Student: What is the starting design, and how does it sit?

Tutor: It is a nanobody against the Trypanosoma dynein light chain roadblock. All structures and changes in binding here come from prediction, not measurement.

Student: So these are the chains.

Target: MTSERVESVLELITYTKGVAGAVVCNRNGEPIRDSFQDLDRNRAVAYSNMAADLARDAALLFSADESLDAVRVRSLNNEIIIKCHEEFLLVVIQELTK

Nanobody: QVQLQESGGGLVQAGDSLRLSCTTSGSSFSTARIGWFRQAPGEEREFGASITSGSKTRYADSVKGRFTISRDNAKNTVYLQMNSLKAEDTAVYYCAARVRKSAYSLSAAAYWGQGTQVTVSS

The two are predicted to dock like this:
Amino acid sequence: MTSERVESVLELITYTKGVAGAVVCNRNGEPIRDSFQDLDRNRAVAYSNMAADLARDAALLFSADESLDAVRVRSLNNEIIIKCHEEFLLVVIQELTK
Amino acid sequence: QVQLQESGGGLVQAGDSLRLSCTTSGSSFSTARIGWFRQAPGEEREFGASITSGSKTRYADSVKGRFTISRDNAKNTVYLQMNSLKAEDTAVYYCAARVRKSAYSLSAAAYWGQGTQVTVSS
């Protein structure tokens, strides 16, 4: 997936019902691009750091020749989806409607 | 509740210009982030440009320098001025709105228009 295509997907996702935000980060947890508005930059950093840690740890559940595809974390009111693609992570934060 | 209606599409020749309009009805236009997306036949829908309620703009690299997004809050309308059109700009163009549910929530309501066809012949 090219850098331009990642940016397009990131923008498109934020026009989905329930999506609070999205961030693309590297495997070290450094944010590259996010959809948060100005006041929420610190959240992008926090989500990126946490996503990198979760992906690294979750990958240990599988053999070395099987790549982790995704991690999904659900709380009572929110869901965080971490999609893994080579050196990048796409993190989507979604509010659950109930 | 927000309803979006695109207009201004049509058939033009390469090098021509077009201006698309996205008119909203209902409340919340002044607080909405409006985006233009496009979808060519057989392709995924892709980002073109967006403008925040504070008039901060973003553009995809493929249109940067050729397209300009602007908003007129008095008319509840967002414009996409498309200059130096190329055949690869041929697509259905959609406007979309993202409206925050509250000042204390990052979650938003999302609304989409029906689309307007832009065809650029060479």

Tutor: Yes, each numbered sequentially. The binder's Phe37, Ala96, Ala110 and Trp112 gather around target Tyr15, just past a helix. From CDR2, Arg58 forms a salt bridge with target Glu11, while CDR3's Arg98 hydrogen-bonds to the target backbone at Thr14, Val19 and Ala20.

Student: What happens if we mutate the binder's arginine 58 to tyrosine and arginine 98 to leucine?

Tutor: That gives a predicted loss. Neither the salt bridge nor those side-chain hydrogen bonds can survive, which may explain it, though the variant's placement is uncertain.

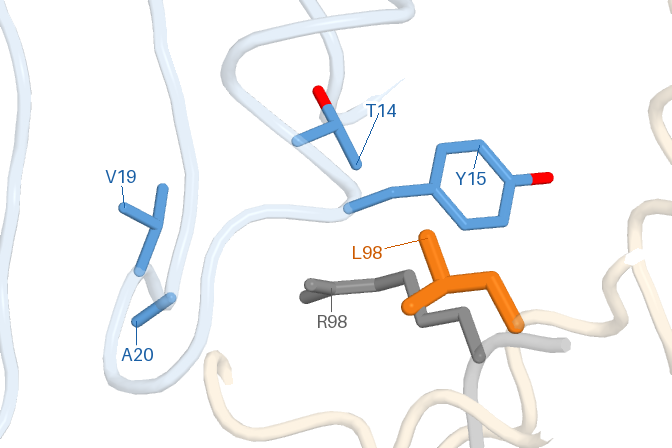
Arginine 98 to leucine near target Thr14, Tyr15 and Val19, with the old side chain gray, the new orange and the target blue. Throughout, dashed lines are the polar contacts of just the one model drawn; a bond that most other predictions lack is treated as absent in the text.

Student: And alanine 96 to serine, arginine 98 to asparagine and leucine 106 to phenylalanine, all in CDR3?

Tutor: The variant comes out behind in the prediction, without a reliable pose. Serine brings polarity beside the target's Tyr15 ring, and asparagine may fall short of the backbone that arginine reaches.

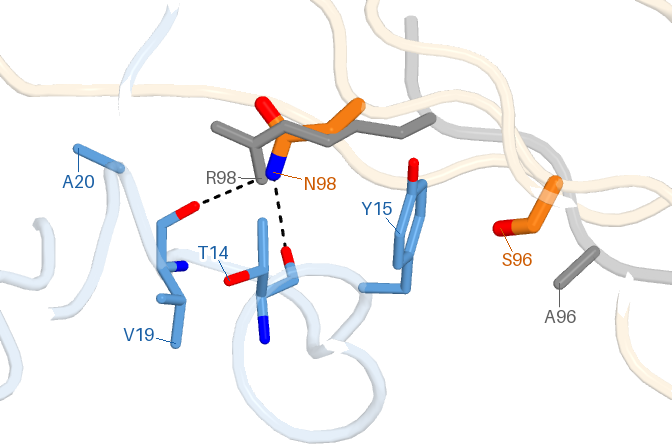
Arginine 98 to asparagine and alanine 96 to serine, by target Thr14 and Tyr15.

Student: What about glycine 35 to methionine, arginine 58 to lysine and alanine 96 to isoleucine?

Tutor: They are predicted to destabilize the complex. Lysine keeps the charge, but the other two could crowd target Tyr15. With the pose unclear, that is a guess.

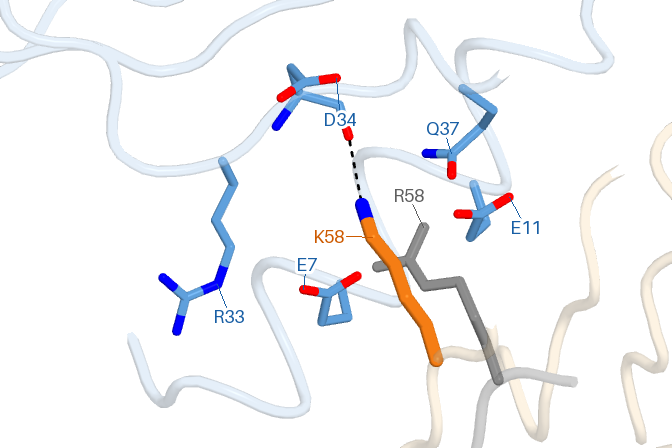
Arginine 58 to lysine near target Glu7 and Glu11.

Student: Isoleucine 34 to phenylalanine, serine 50 to tyrosine and arginine 58 to tyrosine?

Tutor: Another predicted loss, with no dependable pose. Ile34 and Ser50 only graze target Tyr15, and there may be no room for rings.

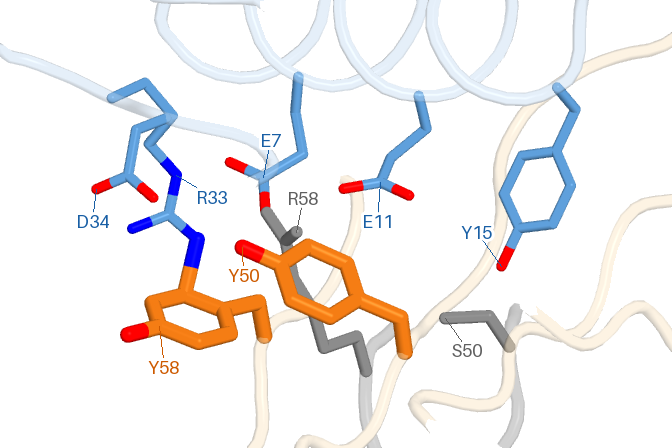
Arginine 58 and serine 50 to tyrosine, near target Glu11 and Tyr15.

Student: How do arginine 98 to histidine and alanine 108 to histidine fare?

Tutor: They bring a predicted gain, making this the best design so far. His98 keeps the packing on target Thr14 and Tyr15 and the hydrogen bond to Val19's backbone. His108 rests on target Ala20, where alanine only brushed the neighboring loop. Closer packing may offset the lost hydrogen bonds, but either mutation could be responsible.

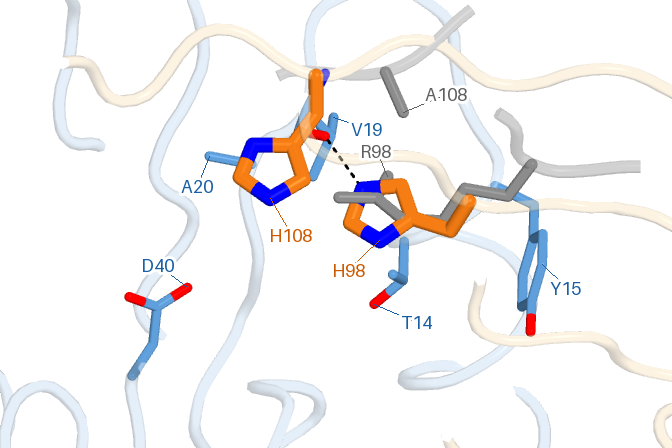
Arginine 98 and alanine 108 to histidine, beside target Tyr15, Val19 and Ala20.

Student: From there, lysine 56 to asparagine, histidine 98 to asparagine and leucine 106 to threonine?

Tutor: The predicted loss is large, and the pose uncertain. Removing Lys56's charge near target Arg41 might help, but the smaller residues at 98 and 106 probably sacrifice packing around target Ala20.

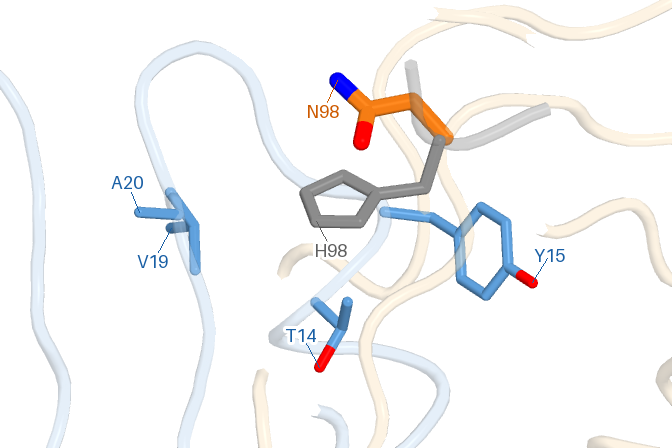
Histidine 98 to asparagine, overlaid on the earlier pose by target Tyr15 and Val19.

Student: Suppose we change leucine 106 to isoleucine and serine 107 to alanine.

Tutor: That comes out behind in the prediction. Alanine lacks the hydroxyl that bonds to target Glu95, and isoleucine may fit differently against target Ala20 and Asn78, though no clear pose emerges.

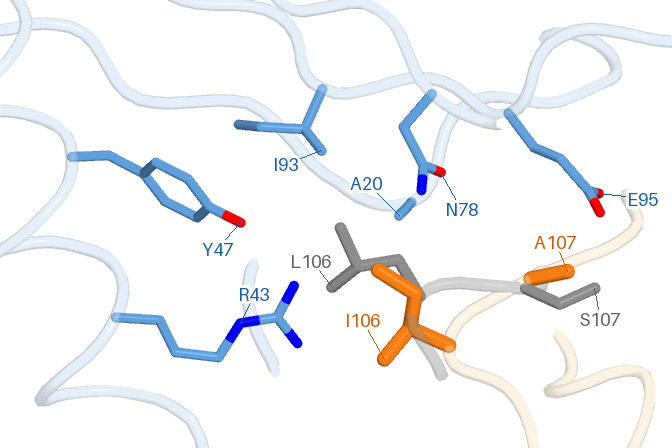
Leucine 106 to isoleucine and serine 107 to alanine, near target Asn78 and Glu95.

Student: Glycine 54 to serine, arginine 58 to tyrosine and tyrosine 104 to glycine?

Tutor: A large predicted gain makes this the best design so far. Ser54 hydrogen-bonds to target Asp38, which glycine hardly reached. Position 58 trades its salt bridge for packing on target Arg33, while the binder's Ser50 now bonds to Glu11. Position 104 has no steady contact either way. Tyr58 also appears in earlier losing variants, so its companions seem to matter.

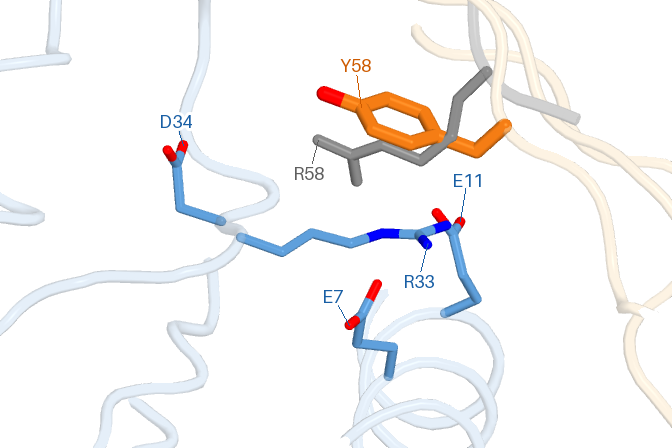
Arginine 58 to tyrosine near target Glu11 and Arg33.

Student: What of serine 54 to glycine, tyrosine 58 to arginine, histidine 98 to lysine and histidine 108 to alanine?

Tutor: These are predicted to destabilize the complex greatly, leaving its arrangement in doubt. Three restore starting residues, presumably giving up contacts with target Asp38, Arg33 and Ala20, and lysine lacks histidine's flat ring.

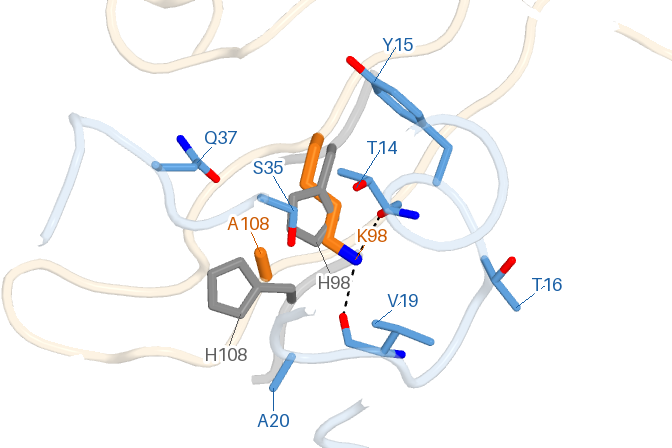
Histidine 98 to lysine and histidine 108 to alanine, near target Tyr15 and Ala20.

Student: Tyrosine 58 to aspartate with leucine 106 to tryptophan?

Tutor: The variant falls far behind in the prediction, with no trustworthy pose. Aspartate removes the ring on target Arg33 and puts negative charge near Glu11. Tryptophan may be too bulky beside target Arg43.

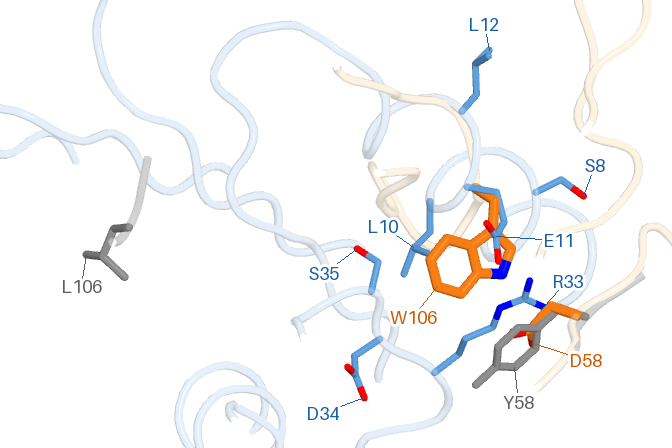
Leucine 106 to tryptophan and tyrosine 58 to aspartate, overlaid on the earlier pose with target Glu11 and Arg33.

Student: Threonine 31 to serine, serine 54 to proline, alanine 96 to methionine and alanine 110 to tyrosine?

Tutor: Expect a large predicted loss. The pose is unresolved, but proline cannot donate hydrogen bonds to target Asp38, and enlarging both alanines could crowd target Tyr15.

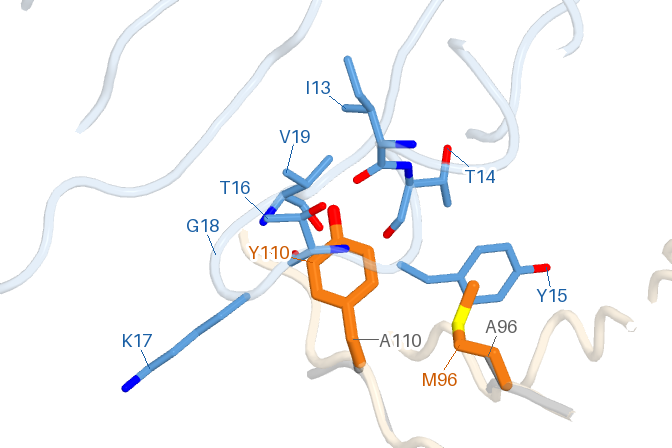
Alanine 110 to tyrosine and alanine 96 to methionine, overlaid on the earlier pose around target Tyr15.

Student: How about tyrosine 58 to threonine and serine 107 to aspartate?

Tutor: The pair comes out well behind in the prediction. Thr58 packs on target Glu7 instead of Arg33. Asp107 replaces a hydrogen bond to target Glu95 with a nearby like charge, which probably repels it.

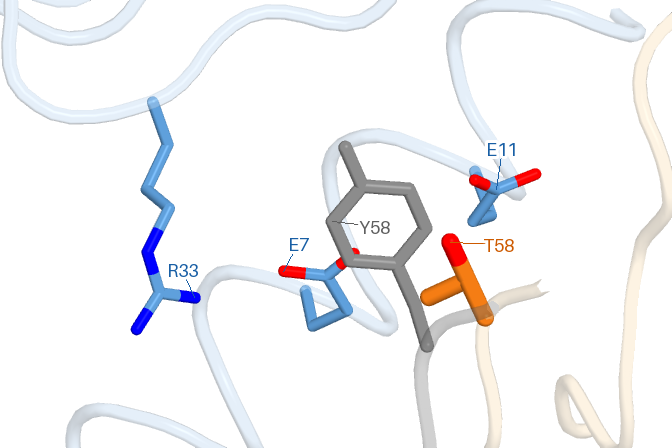
Tyrosine 58 to threonine near target Glu7 and Arg33.

Student: Serine 50 to asparagine and leucine 106 to glutamate?

Tutor: Predicted binding is essentially unchanged, so neither is kept. Asn50 preserves the hydrogen bond to target Glu11. Glu106 gives up leucine's packing on target Arg43, and His108 takes over from Ser107 in bonding to target Glu95.

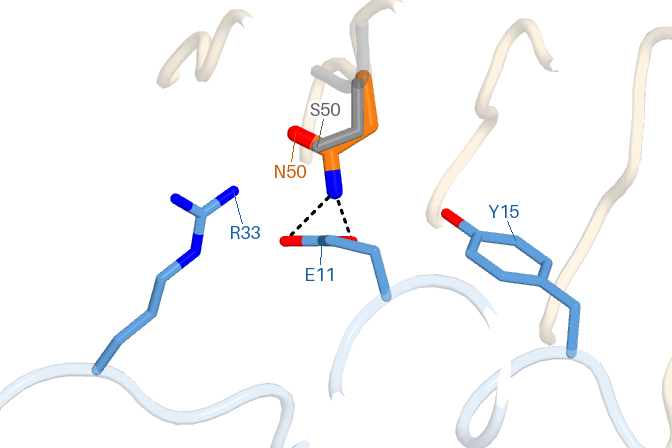
Serine 50 to asparagine beside target Glu11.

Student: Threonine 31 to leucine, alanine 96 to isoleucine, valine 99 to proline and arginine 100 to leucine?

Tutor: Together they bring a heavy predicted loss and an uncertain pose. Arg100's salt bridge with target Asp40 goes, isoleucine may crowd target Tyr15, and proline could distort CDR3.

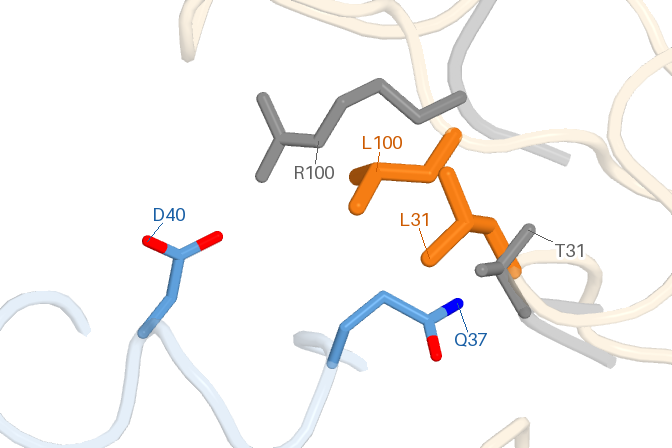
Arginine 100 and threonine 31 to leucine, near target Gln37 and Asp40.

Student: Isoleucine 34 to leucine, leucine 106 to glutamate, serine 107 to histidine and alanine 109 to threonine?

Tutor: This set is predicted to stabilize the complex and becomes the best design so far. Residue 34 gains a backbone hydrogen bond to target Tyr15 as Gly35 loses one. Glu106 and His107 only skim target Glu95, giving up their predecessors' contacts, and Thr109 newly grazes target Lys17 and Gly18. The benefit may come indirectly through His108, which now bonds to target Gly18 and Glu95.

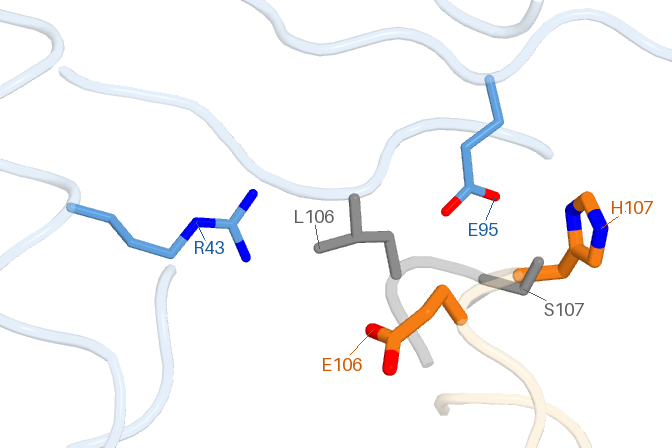
Leucine 106 to glutamate and serine 107 to histidine, near target Arg43 and Glu95.

Student: Arginine 33 to aspartate, glycine 35 to tyrosine, alanine 96 to phenylalanine and arginine 100 to tyrosine?

Tutor: The predicted loss is severe, with no convincing pose. The binder's Arg33 forms a salt bridge with target Glu11, which aspartate would likely repel, and rings at 35 and 96 could clash with target Tyr15.

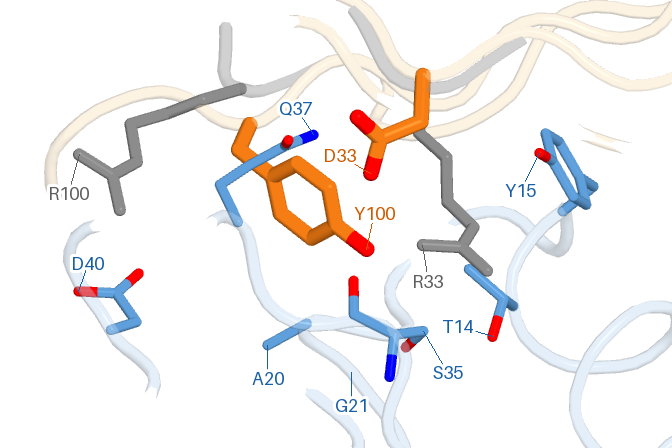
Arginine 33 to aspartate and arginine 100 to tyrosine, overlaid on the earlier pose near target Tyr15 and Gln37.

Student: Histidine 107 to arginine and alanine 110 to tyrosine?

Tutor: That lands far behind in the prediction. Arginine might suit target Glu95, but Ala110 sits against target Tyr15 and Thr16, where tyrosine may not fit. The pose is too doubtful to tell.

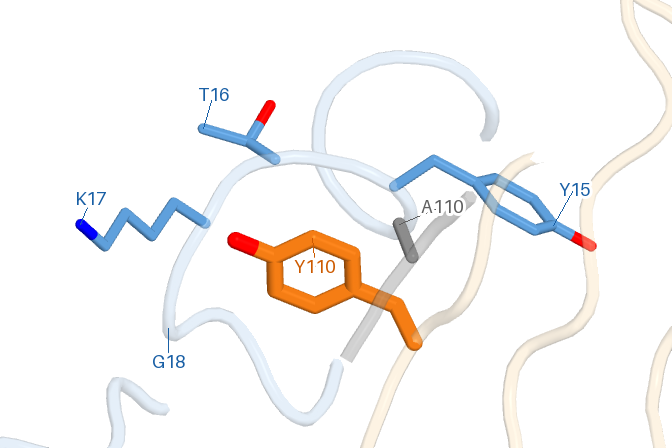
Alanine 110 to tyrosine beside target Tyr15 and Thr16.

Student: And serine 53 to aspartate with tyrosine 58 to threonine?

Tutor: They are predicted to destabilize the complex sharply, and the placement is unclear. Ser53 hydrogen-bonds to target Gln37, so aspartate would bring negative charge near target Asp38. Threonine again removes the ring from target Arg33.

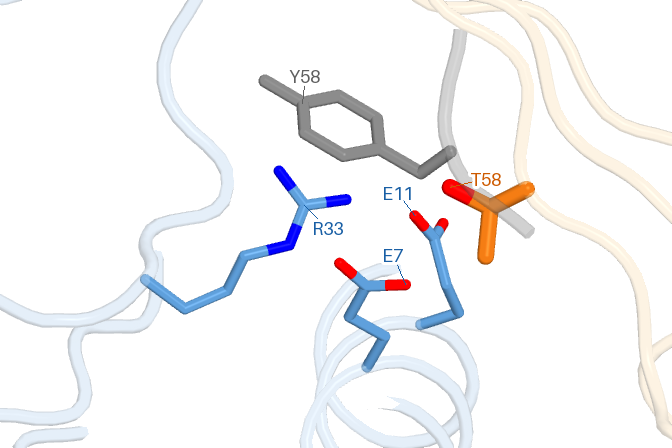
Tyrosine 58 to threonine near target Glu11 and Arg33.

Student: Which design is best overall?

Tutor: The one that adds Leu34, Glu106, His107 and Thr109 to the earlier Ser54, Tyr58, His98, Gly104 and His108. It comes out far ahead of the start in the prediction, with a confidently modelled interface.

Its sequence is: QVQLQESGGGLVQAGDSLRLSCTTSGSSFSTARLGWFRQAPGEEREFGASITSSSKTYYADSVKGRFTISRDNAKNTVYLQMNSLKAEDTAVYYCAAHVRKSAGSEHHTAYWGQGTQVTVSS

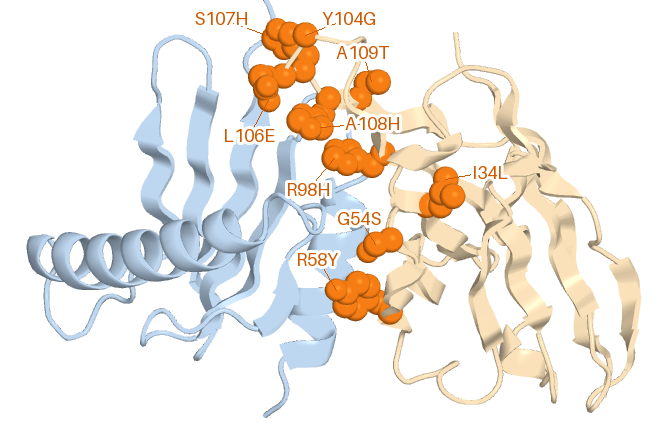
The final complex, with the target pale blue, the binder pale orange and mutated side chains as orange spheres.

Student: So what does this target want from a binder?

Tutor: The predictions favor enclosing target Tyr15 with aromatic Phe37 and Trp112 and small residues at 35, 96 and 110. Target Glu11 suits a positive charge at binder position 33 and a hydrogen-bond donor at 50. Tyr58 supplies a ring against target Arg33, and Ser53 a hydroxyl for target Gln37. Histidines at 98 and 108 combine packing with hydrogen bonds around target Gly18 to Ala20, with His108 also reaching Glu95. Since mutations always come in groups, individual roles remain inferences. The predictions argue against added bulk around target Tyr15, small residues at 58, and aspartate at 33, 53 or 107, near the target's acidic side chains.